# Designing a minibinder for a DUF4180 domain-containing protein

The target is a DUF4180 domain-containing protein from the Terrabacteria group.

Target sequence: MELKVVEKNKQRIVEVLSSEVVIKTPQDALDLIAEVGGYEANGVILQEHHFTPDFFELRSGVAGEILLKFSNYRVKMAVIGQFEKYKSNSLRAFIRESNRGREVFFVPDRETAISKIAG

Starting binder sequence: GLEEIRAIAREPGMTISAAFRVANVLRINRKRFTKEELEQARDALKEALKREKTPVGKEFIKDLIEFAEDLRVEREISDLLN

A model of the two together, with the target as the first chain:
Amino acid sequence: MELKVVEKNKQRIVEVLSSEVVIKTPQDALDLIAEVGGYEANGVILQEHHFTPDFFELRSGVAGEILLKFSNYRVKMAVIGQFEKYKSNSLRAFIRESNRGREVFFVPDRETAISKIAG
Amino acid sequence: GLEEIRAIAREPGMTISAAFRVANVLRINRKRFTKEELEQARDALKEALKREKTPVGKEFIKDLIEFAEDLRVEREISDLLN
């Protein structure tokens, strides 16, 4: 897994640079959270392609299980992608509701991802 | 099971957490639910939709209603084919 540490406002953020899927299961999320803790970071930046497609299908339950891990360990997560391509109203509502919170963000670019986690 | 869905559907406001819980119950039990149980789950969610005040919550509930209906149809077809 290829990682990079970014600092903003005295906060450390792990940016995942891998080309492959890195989160399929809640255990994968726990493994990444442990690595984030090892860098003394409290946030992680991922891209849409780092997840299996069923993460973006609410009926699968995958997103809920994974997000619970990040919430429980108080690790913020930002996912970079172009989410307007999704037609599902429930997925769009999920994204909007998440972006109104402070834990998980679905954003269009890296600069926004850093700002949401560090801000 | 069915009673967990009914309990969640009676909660005020459909939060994203509540929506994920309902989706999970439907998914885990999709082959165990009878057609009648899926009808009752769908109907409970329809009642929740009537009470829901927020646009976000309405979209969650609408999707869950569709999910329950899709599973009900699957069960009905499976029952006919035996």
């Amino acid at each position: 897994m290829e990682l990079k540490v970014v600092e903003k406002n005295k906060q450390r953020i792990v940016e995942v640079l891998s080309s492959e899927v890195v989160i399929k299961t809640p255990q994968d999320a726990l493994d990444l959270i442990a690595e984030v803790g090892g860098y003394e970071a409290n946030g992680v930046i991922l891209q849409e392609h780092h997840f299996t497609p069923d993460f973006f299908e609410l009926r699968s339950g995958v997103a809920g299980e994974i997000l619970l891990k990040f919430s429980n360990y108080r690790v913020k997560m930002a996912v970079i992608g172009q989410f307007e391509k999704y037609k599902s109203n429930s997925l769009r509502a999920f994204i909007r509701e998440s972006n109104r919170g402070r834990e998980v963000f679905f954003v269009p670019d890296r600069e926004t991802a850093i700002s949401k986690i560090a801000g | 099971g069915l009673e967990e869905i009914r309990a969640i559907a009676r909660e005020p406001g459909m939060t994203i957490s509540a929506a994920f819980r309902v989706a999970n119950v439907l998914r885990i039990n999709r082959k165990r639910f009878t057609k009648e149980e899926l009808e009752q789950a769908r109907d409970a969610l329809k009642e929740a939709l009537k009470r829901e005040k927020t646009p976000v919550g309405k979209e969650f509930i609408k999707d869950l209603i569709e999910f329950a209906e899709d599973l009900r149809v699957e069960r009905e077809i499976s029952d006919l084919l035996n």

Every structure and binding outcome here is computed, not measured.

## 1. F60->A/D63->G

Problem: The starting binder is our first incumbent, the best design so far. On its fourth helix, F60 rests against target A93 and F94, while D63 forms a salt bridge with target R59 and a hydrogen bond with target S90. Does F60->A/D63->G reduce predicted binding?

Solution: Yes, predicted binding falls, and the mutant cannot be placed reliably on the target. Losing the ring, losing the charge or loosening the helix with glycine could each be responsible.

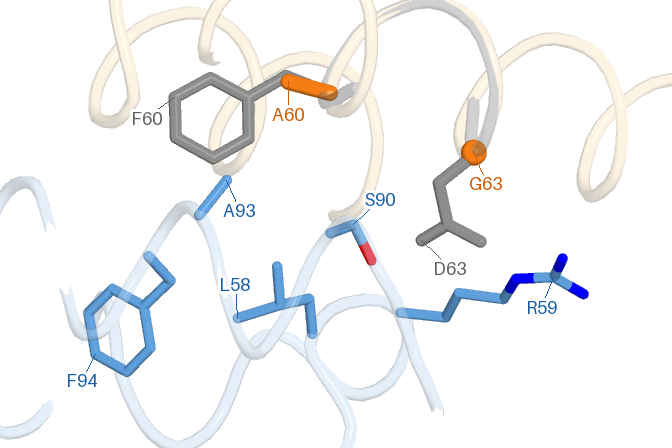
Binder F60->A/D63->G is overlaid on the incumbent's pose near target L58, R59, S90, A93 and F94, with old side chains gray, new ones orange and target residues blue. These views use one predicted model apiece and draw its polar contacts as dashes; a bond that most other predictions lack is treated as absent in the text.

## 2. E66->P

Problem: Binder E66, also on helix 4, pairs with the positive charge of target R59. Does E66->P strengthen predicted binding?

Solution: No, predicted binding gets weaker, and no clear bound arrangement emerges. Proline lacks the backbone hydrogen that helical hydrogen bonding needs, so it probably distorts helix 4.

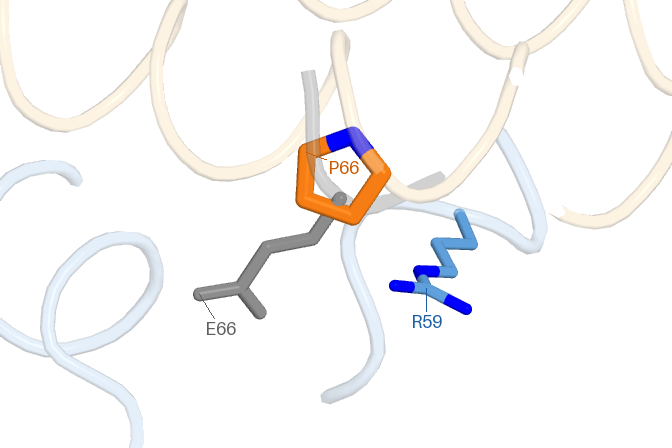
Binder E66->P is shown with target R59.

## 3. I16->Y/F67->E

Problem: Binder I16, on helix 2, touches target F94 and E97, and binder F67, on helix 4, lies against target R59. Imagine a mutant differing from the incumbent only by I16->Y/F67->E. How would its affinity compare?

Solution: Its predicted affinity is lower, and its placement is uncertain. Tyrosine may crowd its site, and glutamate may be a poor substitute for a ring against arginine, but we cannot separate the two.

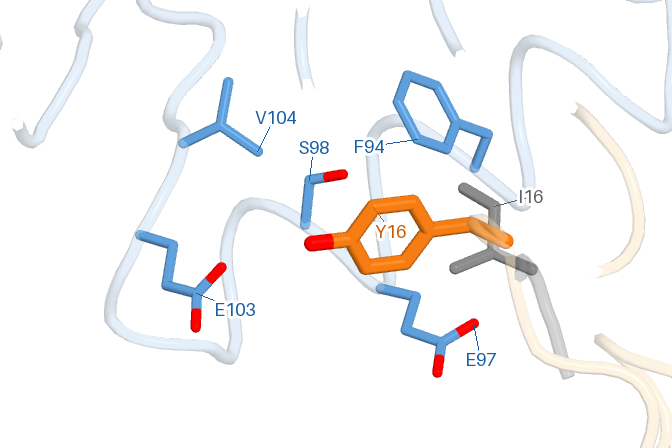
Binder I16->Y appears near target F94, E97 and S98.

## 4. L45->A/L80->A

Problem: Binder L45, on helix 3, and L80, on helix 4, make no lasting contact with the target. What does L45->A/L80->A do to recognition?

Solution: Predicted recognition suffers, leaving no dependable pose. Interface contacts do not explain this; perhaps one or both leucines support the binder's own fold.

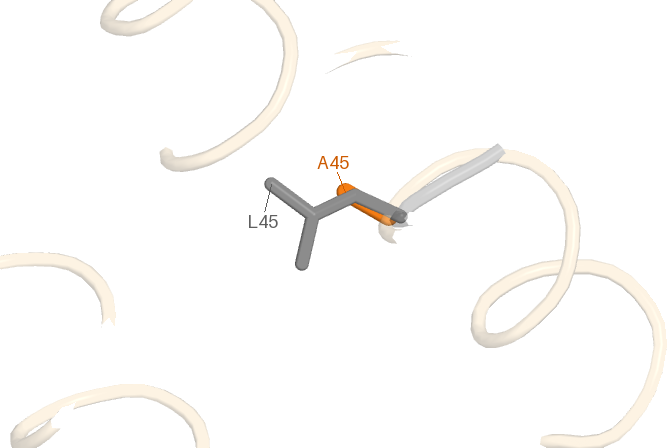
Binder L45->A is overlaid on the incumbent's pose, with no target residue near enough to draw.

## 5. F67->I

Problem: The ring of binder F67 leans on target R59. Should we expect F67->I to keep, gain or lose binding?

Solution: It is expected to lose binding, and the complex becomes uncertain. Isoleucine is still hydrophobic, which suggests that the flat aromatic face matters against arginine. That reading also fits mutant 3.

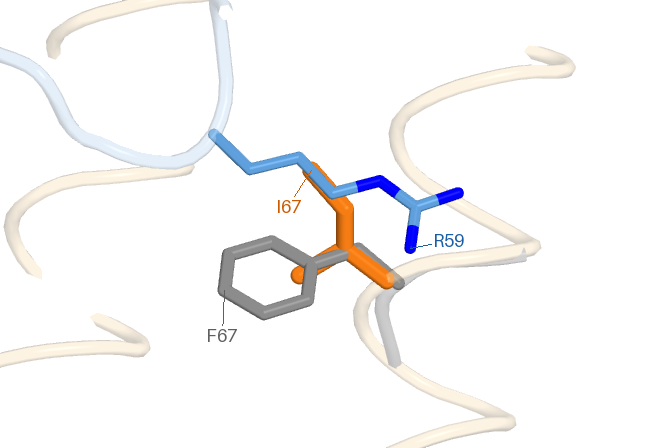
Binder F67->I is overlaid on the incumbent's pose beside target R59.

## 6. E66->Q

Problem: Return to binder E66 and its salt bridge with target R59. Does E66->Q reduce predicted binding?

Solution: No, predicted binding holds, and the incumbent stays. Glutamine only grazes target R59, so this bridge seems dispensable, perhaps because binder D63 and D70 pair with the same arginine. Proline's cost therefore probably comes from the backbone.

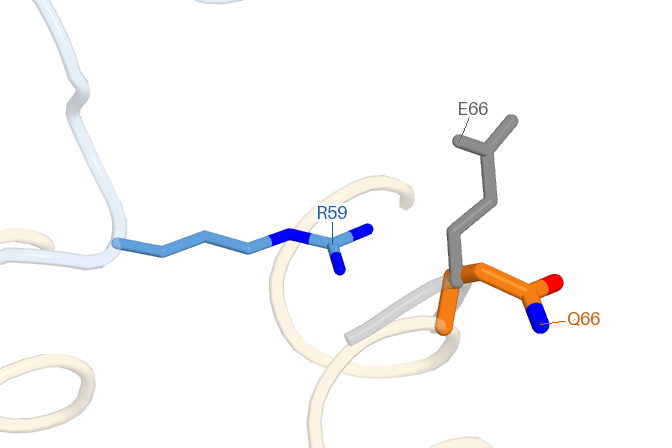
Binder E66->Q is drawn beside target R59.

## 7. A23->V

Problem: Binder A23, on helix 2, touches target R59. Does A23->V strengthen predicted binding?

Solution: Yes, it greatly strengthens predicted binding, and this mutant becomes the incumbent. Valine meets the same target R59, and its two extra carbons plausibly fill space that alanine leaves empty.

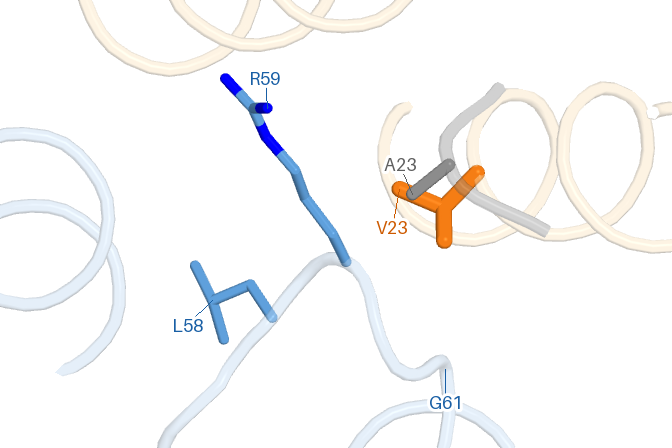
Binder A23->V appears with target L58, R59 and G61.

## 8. F20->K

Problem: Binder F20, on helix 2, nestles among target L58, A63, G64 and F94. Suppose F20->K is the only difference from the incumbent. How would affinity compare?

Solution: Predicted affinity is far lower, with no trustworthy pose. This patch is nonpolar, so lysine would probably have to shed water without finding a partner for its charge.

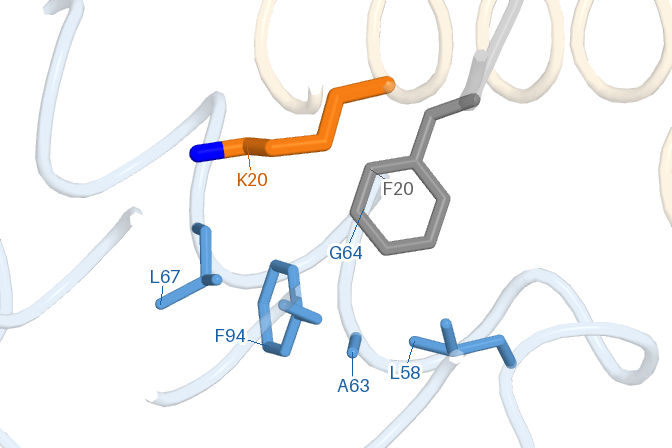
Binder F20->K is shown among target L58, A63, G64, L67 and F94.

## 9. V56->H

Problem: Binder V56, on helix 4, contacts target A93 and E97. How does V56->H affect recognition of the target?

Solution: Recognition is predicted to suffer. Histidine still touches target E97 but no longer A93, suggesting that its ring fits poorly against this target helix.

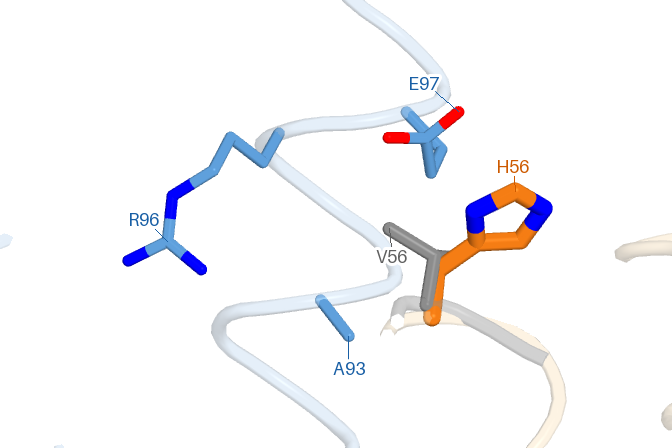
Binder V56->H appears with target A93, R96 and E97.

## 10. F60->L

Problem: Binder F60 sits against target A93 and F94. Is F60->L expected to keep, gain or lose binding?

Solution: A large loss of binding is predicted, and the mutant finds no convincing position. Leucine is nonpolar too, so the site probably depends on the reach and flat shape of phenylalanine.

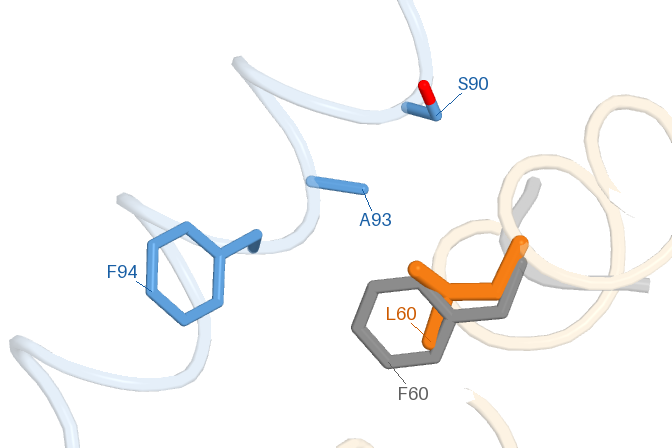
Binder F60->L is drawn with target S90, A93 and F94.

## 11. T54->E/V56->D

Problem: Binder T54 lies in a loop without stable target contact, while binder V56 touches target A93 and E97. Does T54->E/V56->D reduce predicted binding?

Solution: No, predicted binding increases greatly, and both edits join V23 in the incumbent. Binder D56 rests against target A93 and R96 and forms salt bridges with target R96 and R100, while binder E54 makes no lasting contact. Elsewhere, binder I16 gains a backbone hydrogen bond to target E97, binder F60 also reaches that glutamate, and binder R27 meets target G61. The new charge pairs are a plausible cause, although the two edits are not separated here.

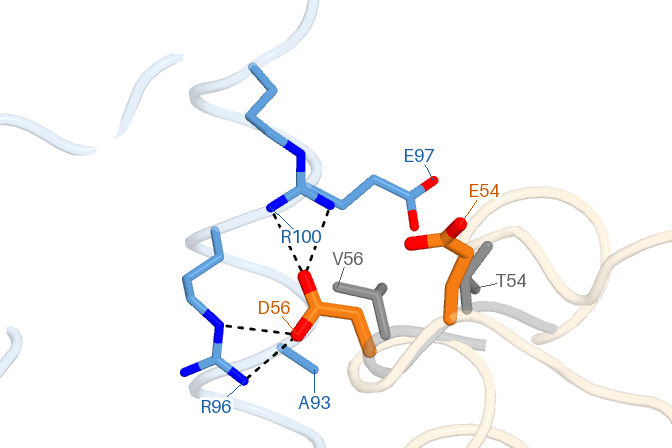
Binder T54->E/V56->D is shown with target A93, R96, E97 and R100.

## 12. D56->S

Problem: Binder D56 now touches target A93 and pairs with target R96 and R100. Does D56->S strengthen predicted binding?

Solution: No, predicted binding gets weaker. Serine touches and hydrogen-bonds to target E97 instead. The salt bridges disappear, as do the contacts just gained by binder I16, R27 and F60. Since binder E54 remains, the aspartate itself appears to matter, probably through its charge.

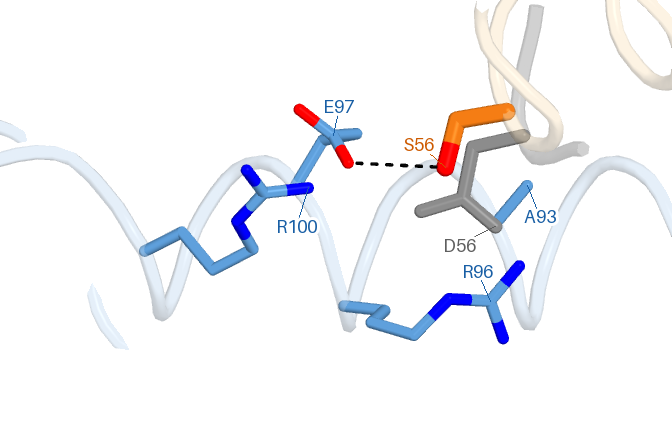
Binder D56->S appears beside target A93, R96, E97 and R100.

## 13. I16->K/E66->Q

Problem: Binder I16 touches target F94 and E97, with a backbone hydrogen bond to the latter, and binder E66 pairs with target R59. Picture the incumbent with only I16->K/E66->Q added. How would its affinity compare?

Solution: Predicted affinity is far lower, and the binding geometry is unresolved. E66->Q alone is tolerated in an earlier incumbent, so suspicion falls on lysine, which would bring a charge beside the nonpolar target F94.

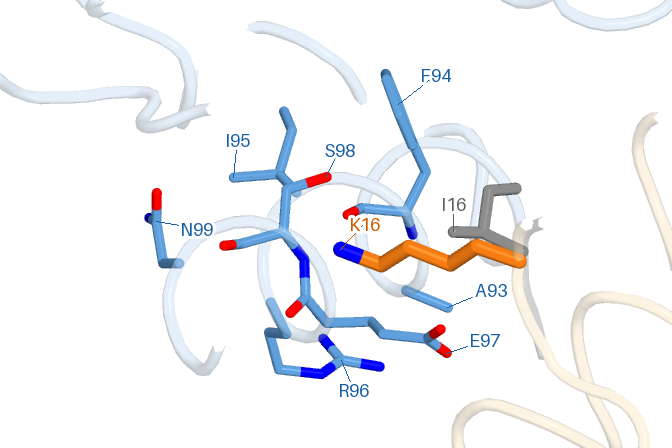
Binder I16->K is overlaid on the incumbent's pose beside target residues A93 through N99.

## 14. E59->T/D63->S

Problem: On helix 4, binder E59 touches target N89, while binder D63 pairs with target R59 and hydrogen-bonds to target S90. What happens to recognition with E59->T/D63->S?

Solution: Predicted recognition suffers badly, and the binder shifts. Its T59 only brushes target L58, R59 and G61, and its S63 skims target G61, E65 and L68. Binder R27 loses its packing against target G61, as does binder D56 against target R96. One or both original acids probably help hold helix 4 in register.

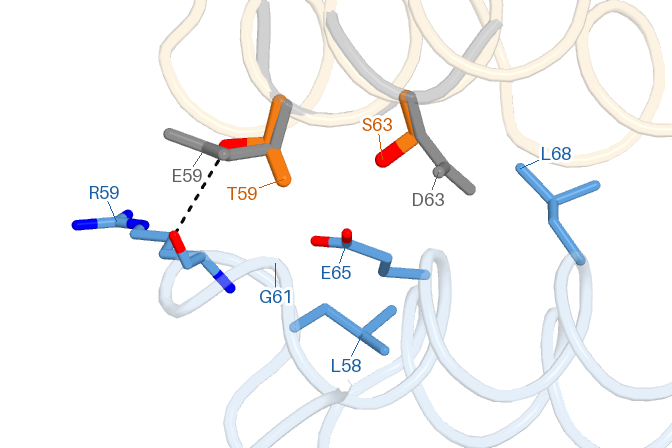
Binder E59->T/D63->S is shown near target L58, R59, G61, E65 and L68, with the incumbent overlaid on the mutant's pose.

## 15. A19->Y

Problem: Binder A19, on helix 2, has no persistent target contact. Would you expect A19->Y to keep, gain or lose binding?

Solution: It is predicted to gain binding, and Y19 joins the incumbent. Tyrosine reaches target L58, probably covering nonpolar surface beyond alanine's reach. This seems to outweigh several costs: binder D56 comes close to the like-charged target E97, binder R27 loses touch with target G61, and the hydrogen bonds from binder I16 and D63 to target E97 and S90, respectively, disappear.

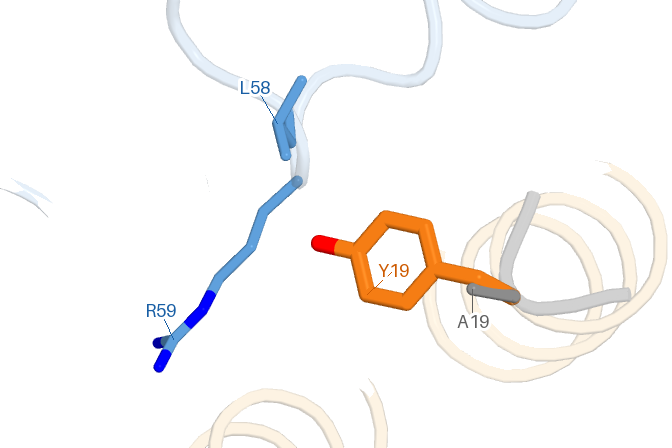
Binder A19->Y is drawn with target L58 and R59.

## 16. V23->I

Problem: Binder V23 lies against target R59. Does V23->I reduce predicted binding?

Solution: No, predicted binding holds, and the incumbent keeps valine. Isoleucine touches the same target R59, suggesting that valine already fills the useful space.

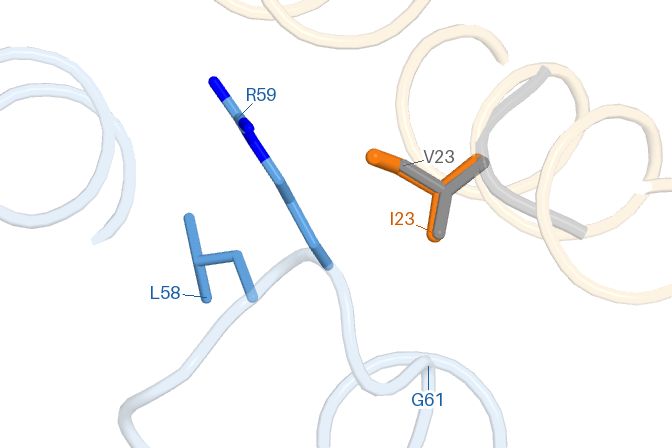
Binder V23->I appears with target L58, R59 and G61.

## 17. F20->I/F60->V

Problem: Binder F20 contacts target L58, A63, G64 and F94, while binder F60 contacts target A93, F94 and E97. Does F20->I/F60->V strengthen predicted binding?

Solution: No, predicted binding gets far weaker, and no reliable complex emerges. Smaller, branched side chains probably leave gaps around target F94, though we cannot tell how much each edit costs.

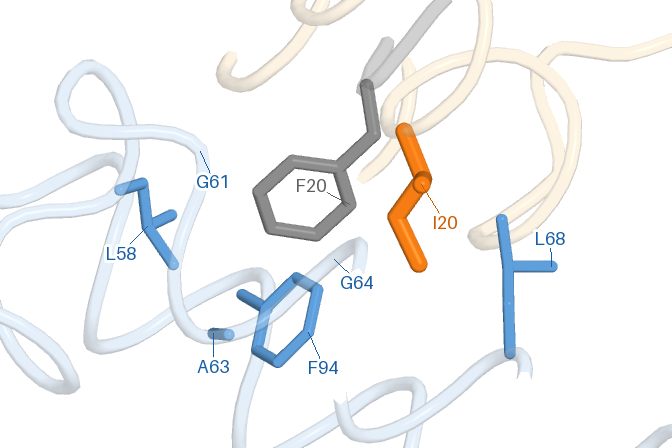
Binder F20->I is shown among target L58, G61, A63, G64, L68 and F94.

## What this target wants from a binder

The best design is mutant 15, which carries A19->Y/A23->V/T54->E/V56->D. It is predicted to bind far better than the start, and its interface is modelled with confidence.

Final binder sequence: GLEEIRAIAREPGMTISAYFRVVNVLRINRKRFTKEELEQARDALKEALKREKEPDGKEFIKDLIEFAEDLRVEREISDLLN

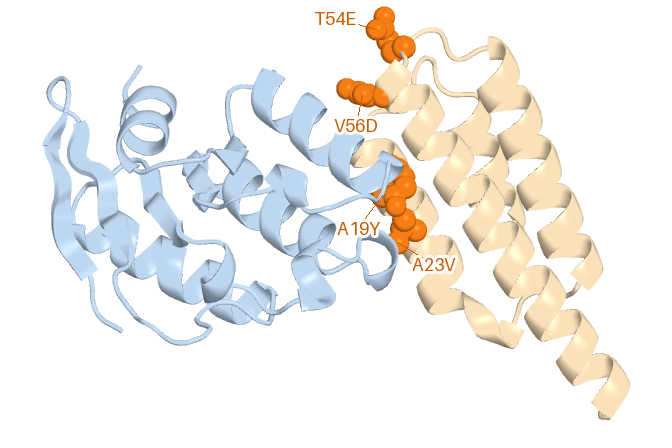
The final complex shows the target in pale blue and the binder in pale orange, with side chains that differ from the start as orange spheres.

The predictions favor a nonpolar center built from binder helices 2 and 4. Binder F20 and F60 set aromatic rings against target F94, with the aliphatic I16 alongside, and binder Y19 extends the contact with target L58.

Around target R59, they favor valine or isoleucine at binder position 23, a ring at 67, and nearby acids. Of those acids, binder E66 can become glutamine, D63 is changed only alongside other edits, and D70 is untested. They also favor aspartate at binder position 56, facing target R96 and R100, while the contribution of binder E54 remains unknown.

The predictions argue against shrinking the interface phenylalanines, putting lysine into the nonpolar center, replacing binder E59 and D63 together with small neutral residues, or placing proline within helix 4. They also discourage trimming binder L45 and L80 together, even though neither steadily touches the target.